Client: The target is a GNAT family protein from Hyphomicrobiales, possibly just one domain of it.

Its sequence: MGRVMVAPTMRGQGLAKSLLEAALEQAFSHPEIERTELNVYSWNSAAIRTYNKVGFFHEGVRRSSVKVGDERWDTAIMSMLRSEWEAGLPK

The starting minibinder, 93 residues long: MIIKEFKKGDITISLVIDEKDNSYGLAFREGIPSHIEPIVVPREEIKKAIDRAIEELKSGKKNPITIIASEEPMSQEEWEELAKRILKKLAEN

Co-folded model of the target and the binder:
């Protein structure tokens, strides 16, 4: 495969928020979608805090789920339900 | 905030600006999405990351909304050219 599952390590957490909001709108514009999710490296507490502020819920950790060089890292699973997304929308 | 959208058939690309850093990125999908996949790479790896994401979409195994962001600032013009590249490559076939 070759793609490393890379959680955002972005400086300036605001960019991730705006991009995530656009992605959420893309997902939930499809009425059959009741939940969506993303993965983030468990050590990346800054990204996890940003995703929490956007409204994602921390569901758990996939242990040793990705190989990075000679190491294996954990990924956190974070999700949002349609009802949660709708509750955060402006009236 | 979304500053531009590119749409063709089942393809949607949203070009987004982060006003705090005057930085840009994009989110794109084809069809009904299964999950969100954020990809943040150095500027010199952006094109490769995009091409890889397109190949994954065309494989049909997963159908994410892919978010592409650069670790370094890039101009709106550069992001628009990347969006056009995505649209062209996804529409091929």
């Amino acid at each position: 495969m070759g793609r490393v599952m890379v959680a955002p390590t972005m400086r300036g957490q605001g960019l991730a928020k705006s991009l995530l909001e656009a992605a959420l709108e893309q997902a939930f514009s499809h009425p059959e979608i009741e939940r969506t999710e993303l993965n983030v490296y468990s050590w990346n507490s800054a990204a996890i805090r940003t995703y929490n502020k956007v409204g994602f819920f921390h569901e758990g950790v996939r242990r040793s789920s990705v190989k990075v060089g000679d190491e294996r890292w954990d990924t956190a699973i974070m999700s949002m339900l349609r009802s949660e997304w709708e509750a955060g929308l402006p009236k | 905030m979304i500053i531009k959208e590119f749409k063709k058939g089942d393809i949607t690309i949203s070009l987004v600006i982060d006003e705090k850093d005057n930085s840009y990125g994009l989110a794109f999908r084809e069809g009904i999405p299964s999950h969100i996949e954020p990809i943040v790479v150095p500027r010199e790896e952006i094109k490769k990351a995009i091409d890889r994401a397109i190949e994954e979409l065309k494989s049909g195994k997963k159908n994410p909304i892919t978010i592409i962001a650069s670790e370094e600032p890039m101009s709106q013009e550069e992001w628009e050219e990347l969006a056009k590249r995505i649209l062209k490559k996804l529409a091929e076939n």

What is the site like?

Consultant: It centres on a target helix that includes Leu19, Leu20, Ala23 and Gln26, with nearby loops and a strand containing Glu37. The structures are computed, as is every verdict on whether binding rises, falls or holds. Each design edits the binder and is compared with the running best.

Client: Pro33Ala changes a loop proline resting on target Ala27 and His30. Is predicted binding up, down or flat?

Consultant: Up, and this becomes the running best. Alanine only grazes target Ala27, and binder Arg29 loses target His30, but binder Ser34 gains backbone hydrogen bonding with target Glu37. Removing the rigid proline probably lets the loop pair better with the target's strand.

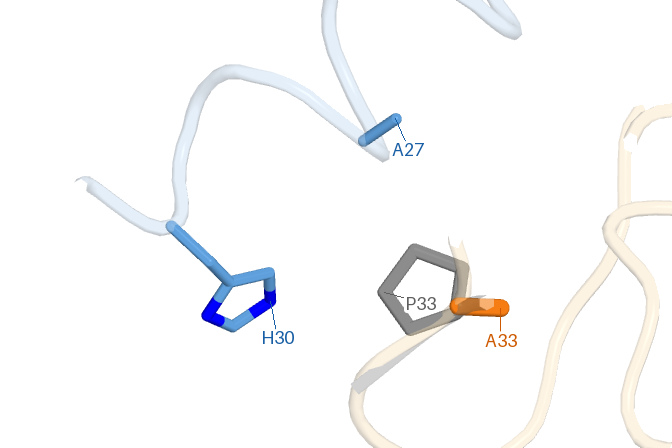
Pro33Ala beside target Ala27 and His30, with the old side chain gray, the new one orange and target residues blue. The close-ups each come from a single predicted structure, whose polar contacts are dashed; the text counts only contacts that most of the models share.

Client: Glu5Arg comes with Thr12Val. In the first strand, Glu5 has no steady target contact; in the second, Thr12 brushes target Gln26. Summarise the predicted consequence.

Consultant: Essentially unaltered binding, so neither is kept. Arg5 forms a salt bridge with target Glu25, and Val12 still brushes target Gln26. An exposed charge pair may gain little over contact with water.

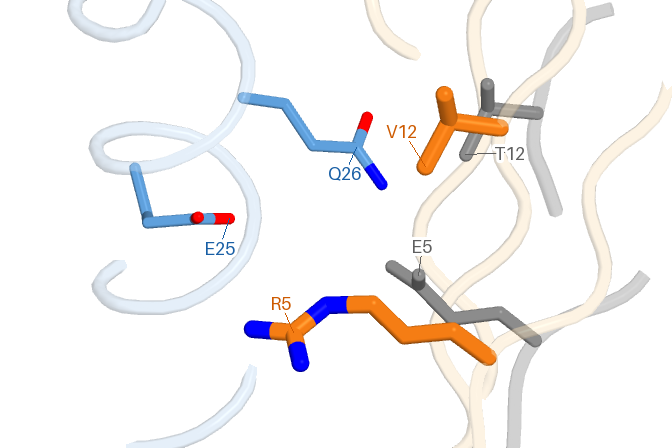
Glu5Arg and Thr12Val with target Glu25 and Gln26.

Client: Take Ile36Asp with Arg52Leu. Ile36, in the fourth strand, lies against target Ala23, Leu24 and Phe56 and pairs its backbone with target Glu37. Helical Arg52 has no steady contact. Is this bad news?

Consultant: Yes, predicted binding suffers badly, and no reliable pose emerges. Placing a charge in a hydrophobic patch is the likelier cause, though the edits are not separated.

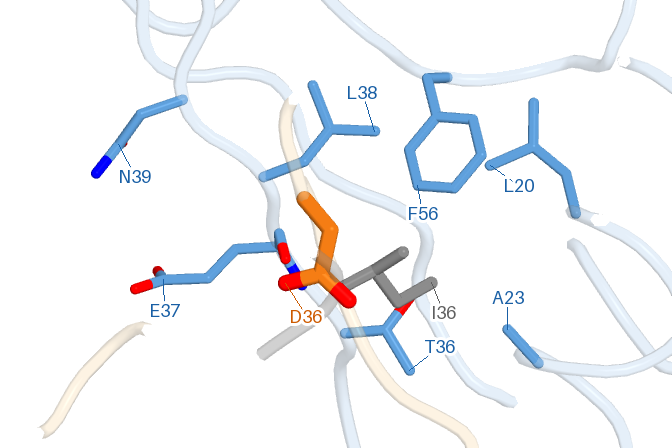
Ile36Asp overlaid on the earlier pose, near target Leu20, Ala23, Glu37 and Phe56.

Client: Phe28Thr alters a third-strand residue that just reaches target Gln26. Up, down or flat?

Consultant: Far down, in the prediction. Threonine makes the same faint contact, so the interface doesn't explain it. The ring may support the binder's own fold.

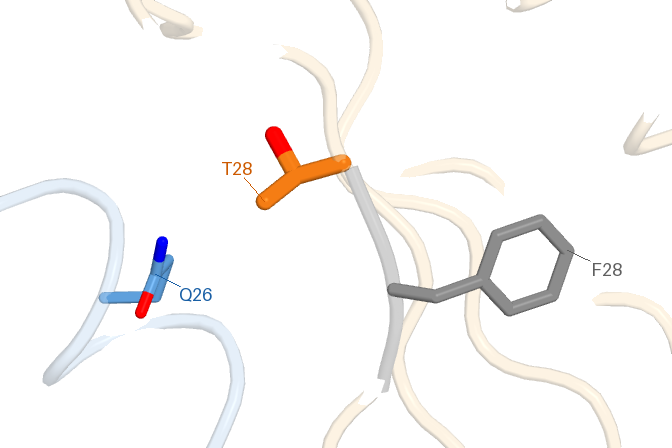
Phe28Thr near target Gln26, with the old binder overlaid on the new pose.

Client: In that strand, Gly25 lightly touches target Leu15 and Leu19. How would you sum up Gly25Met?

Consultant: Greatly reduced predicted binding. Methionine presses on target Leu19 and the pose shifts: binder Val16, Ile36 and Ile67 lose target Leu19, Leu24 and Leu20, respectively, despite new contacts elsewhere. Glycine probably leaves room for the helix to sit close.

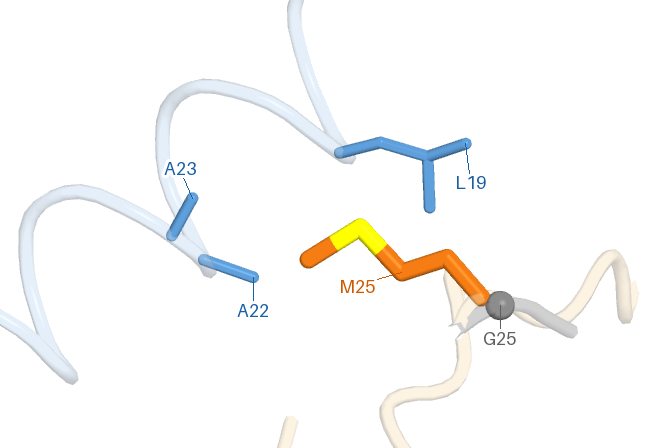
Gly25Met by target Leu19, Ala22 and Ala23, with the old binder overlaid on the new pose.

Client: Pro38, in the fourth strand, skims target Val4, Met5 and Tyr51. Frankly, does Pro38Lys hurt?

Consultant: Yes, predicted binding falls sharply, with no dependable placement of the binder. A long, charged side chain likely fits poorly in these largely nonpolar surroundings.

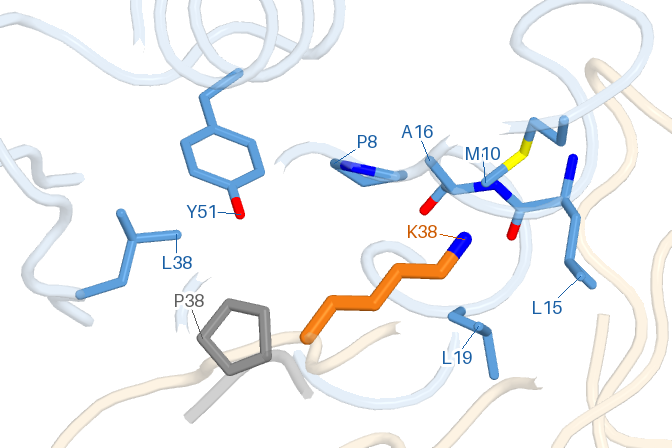
Pro38Lys overlaid on the earlier pose, among target residues including Leu15, Leu19, Leu38 and Tyr51.

Client: Met1Arg comes with Leu26Phe. Met1 grazes target Ser18, and third-strand Leu26 grazes target Leu19. Which way does the prediction go?

Consultant: Down. Arg1 hydrogen-bonds to target Ser18 and forms a salt bridge with target Glu21, while Phe26 stays marginal. Those gains don't explain a loss. The larger ring may disturb the binder's packing, but either edit could be responsible.

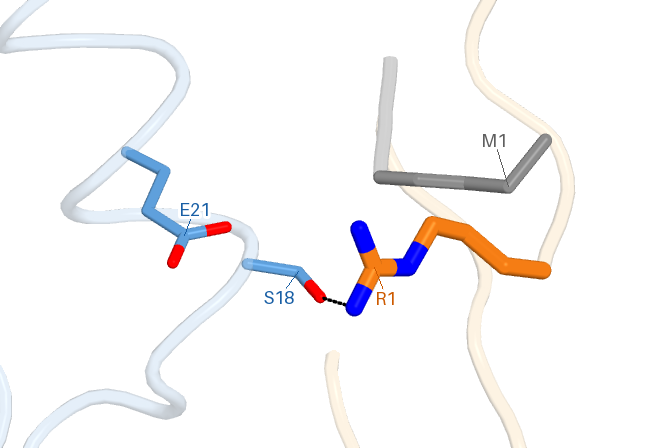
Met1Arg with target Ser18 and Glu21, the old binder overlaid on the new pose.

Client: Consider Arg29Ser with Ile67Leu. Third-strand Arg29 leans on target Gln26, and fifth-strand Ile67 on target Leu19 and Leu20. What is the predicted effect?

Consultant: Enhanced binding, and both join Ala33 in the running best. Ser29 hydrogen-bonds to target Gln26 through backbone and side chain. Leu67 keeps both leucines and adds target Met5, while binder Gly31 gains a backbone hydrogen bond to target His30. Closer polar and hydrophobic fits may each contribute; neither edit is tested alone.

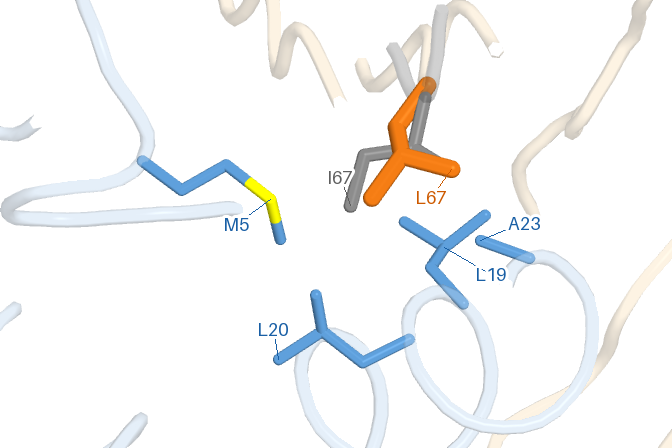
Ile67Leu with target Met5, Leu19, Leu20 and Ala23.

Client: Tyr24, in the third strand, has slight contact with target Leu15. Is Tyr24Lys bad news?

Consultant: Yes, predicted binding suffers. Lysine finds no steady partner, and binder Ile2 and Asp18 lose their contacts with target Ala22 and Gly14, respectively. The tyrosine may help hold this part of the sheet in position.

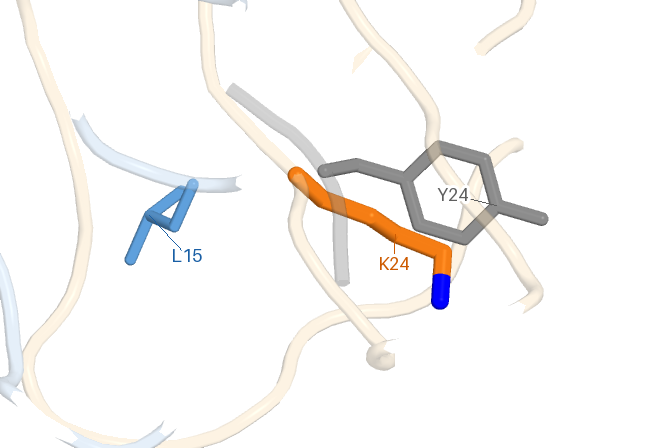
Tyr24Lys near target Leu15.

Client: Asp18Tyr comes with Ser29Met. Second-strand Asp18 sits against target Gly14 and Leu15, hydrogen-bonding to the latter's backbone, and Ser29 bonds to target Gln26. Up, down or flat?

Consultant: Predicted to be far down. Tyr18 merely brushes target Ser18, and Met29 touches target Gln26 without hydrogen bonding. Short polar groups seem to suit both ends of the helix, though the loss can't be divided between them.

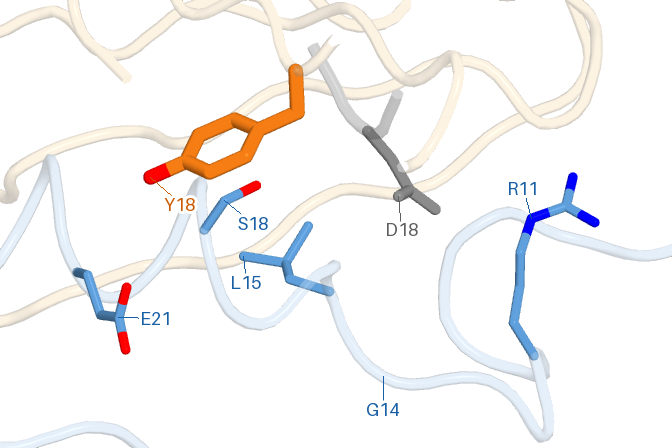
Asp18Tyr with target Arg11, Gly14, Leu15, Ser18 and Glu21.

Client: Loop residue Ile32 nestles against target His30, Glu32 and Ile33. Summarise the effect of Ile32Gly.

Consultant: Much weaker predicted binding. Glycine hardly reaches those residues, and binder Ala27 and Ser29 lose their backbone hydrogen bonds to target Gln26. The isoleucine probably anchors the loop and steadies the adjoining strand.

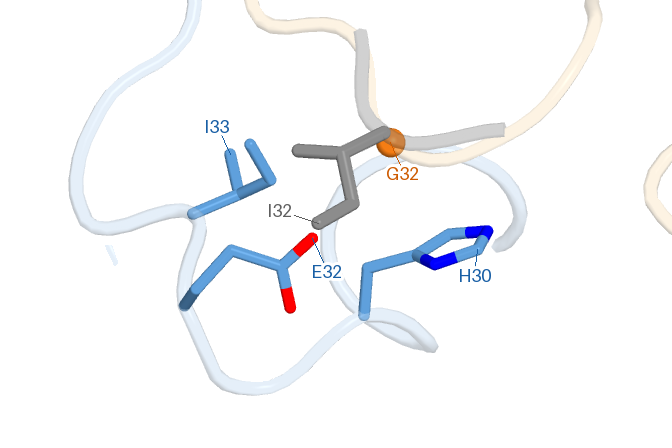
Ile32Gly with target His30, Glu32 and Ile33.

Client: In the running best, Thr12 rests on target Gln26. Is Thr12Gln a problem?

Consultant: No, it is neutral in the prediction, and the threonine stays. Glutamine lies against the same target residue, apparently offering nothing extra.

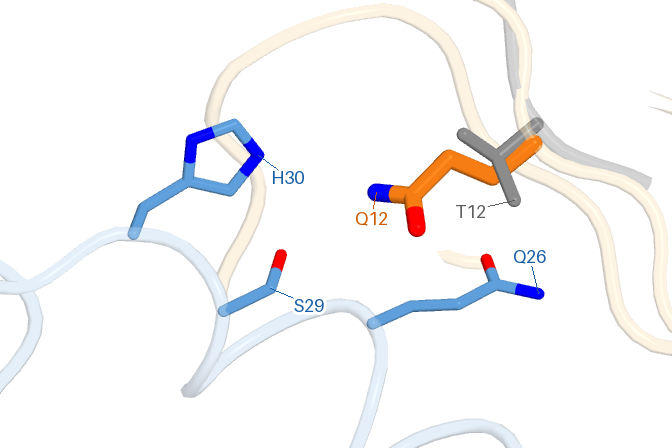
Thr12Gln with target Gln26, Ser29 and His30.

Client: And Thr12Tyr, at that same contact with target Gln26: up, down or flat?

Consultant: Down, as modelled. Tyrosine keeps the contact, but binder Asp18 loses its hydrogen bond to the backbone of target Leu15. Since valine and glutamine appear tolerated, the bulky ring may be nudging the strand.

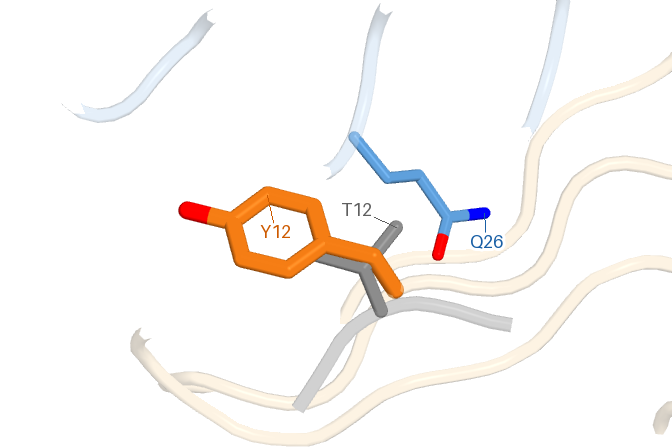
Thr12Tyr beside target Gln26.

Client: Leu26Ala comes with Ala33Thr. Leu26 skims target Leu19, and Ala33 skims target Ala27 and Ile33. What is the consequence?

Consultant: Reduced predicted binding. Both new residues make only faint contact, and binder Ser14, Ala27 and Ser29 lose hydrogen bonds to target Gln26. A cavity within the binder or a reshaped loop could each cause that.

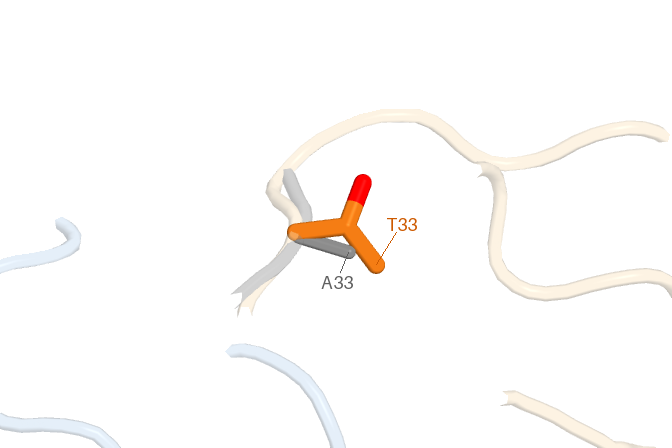
Ala33Thr, with no target residue close enough to be drawn.

Client: Ser70, in the fifth strand, just reaches target Thr9 and Met10. Honestly, does Ser70Thr do harm?

Consultant: No, predicted binding is about the same, and the edit isn't kept. Threonine has no steady contact, which suggests this position contributes little.

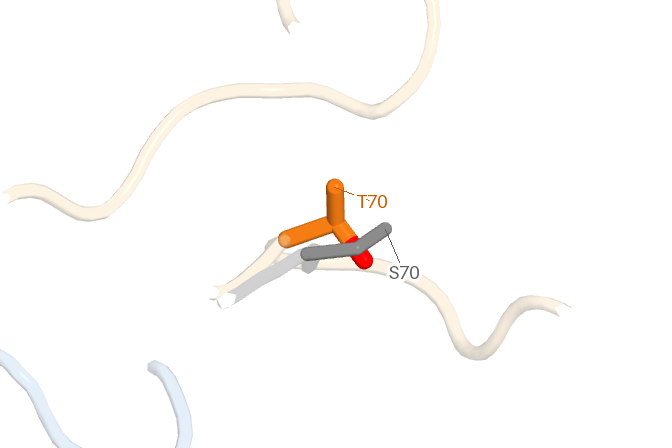
Ser70Thr, with no target residue near enough to be shown.

Client: Ile2Val comes with Leu67Ala. First-strand Ile2 meets target Ala22, and Leu67 meets target Met5, Leu19 and Leu20. Which way does binding move?

Consultant: Far down in the prediction, with no trustworthy pose. Both edits remove hydrophobic surface. Shortening Leu67 is the larger change and the likelier cause, but it isn't isolated.

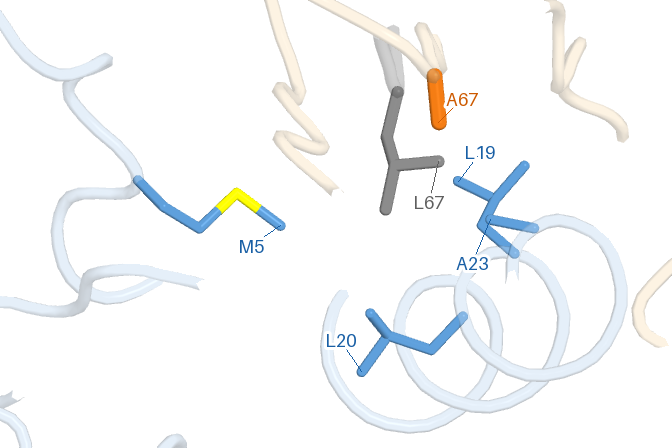
Leu67Ala with target Met5, Leu19, Leu20 and Ala23.

Client: Leu26Glu replaces that leucine at the fringe of target Leu19. How would you sum it up?

Consultant: Greatly reduced predicted binding, and the pose is uncertain. Designs with phenylalanine or alanine here also decline, though each has another edit. With so little target contact, leucine may mainly serve the binder's own packing, where a charge would be costly.

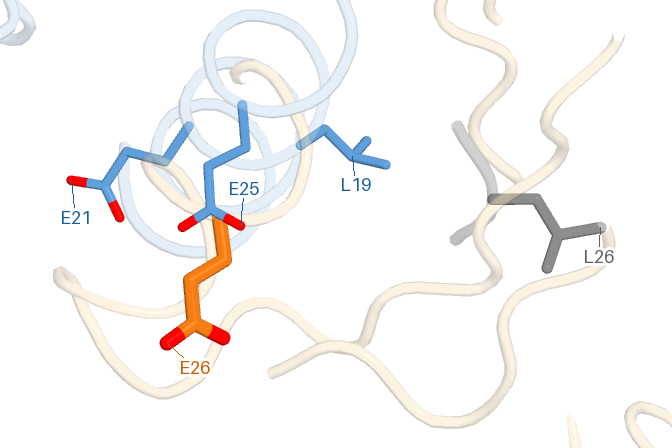
Leu26Glu overlaid on the earlier pose, near target Leu19, Glu21 and Glu25.

Client: Which design is best overall?

Consultant: The one carrying Pro33Ala, Arg29Ser and Ile67Leu. It is predicted to bind far better than the start, with a confidently modelled interface.

Its sequence: MIIKEFKKGDITISLVIDEKDNSYGLAFSEGIASHIEPIVVPREEIKKAIDRAIEELKSGKKNPITLIASEEPMSQEEWEELAKRILKKLAEN

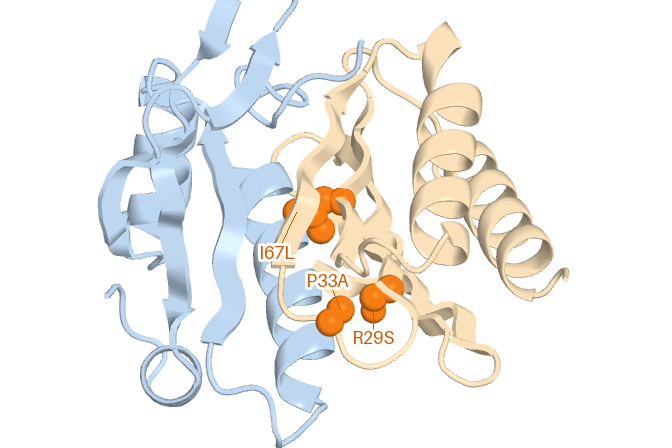
The final complex, target pale blue and binder pale orange, with side chains that differ from the start as orange spheres.

Client: What does this target want from a binder?

Consultant: The predictions favor a sheet fitted closely against the target's helix, with substantial hydrophobic side chains at the centre. Binder Ile36 covers target Leu20, Ala23 and Phe56, and binder Leu67 covers target Met5, Leu19 and Leu20, with binder Val16 and Ile65 alongside. Binder Gly25 seems to supply clearance, and binder Pro38 a compact, nonpolar fit.

Around that centre, they favor short polar side chains: binder Ser14 and Ser29 at target Gln26, and binder Asp18 at the backbone of target Leu15. The binder's loop does best with Ile32 against target His30 and Ile33, and with alanine at position 33, which appears to help binder Ser34 join Ile36 in backbone pairing with target Glu37.

They argue against charge at binder positions 26 and 38, and probably 36, against bulk at 25 and against a large ring at 12. Binder Tyr24, Leu26 and Phe28 are worth keeping despite their slight target contact. Designs that add salt bridges at the edge show no predicted gain.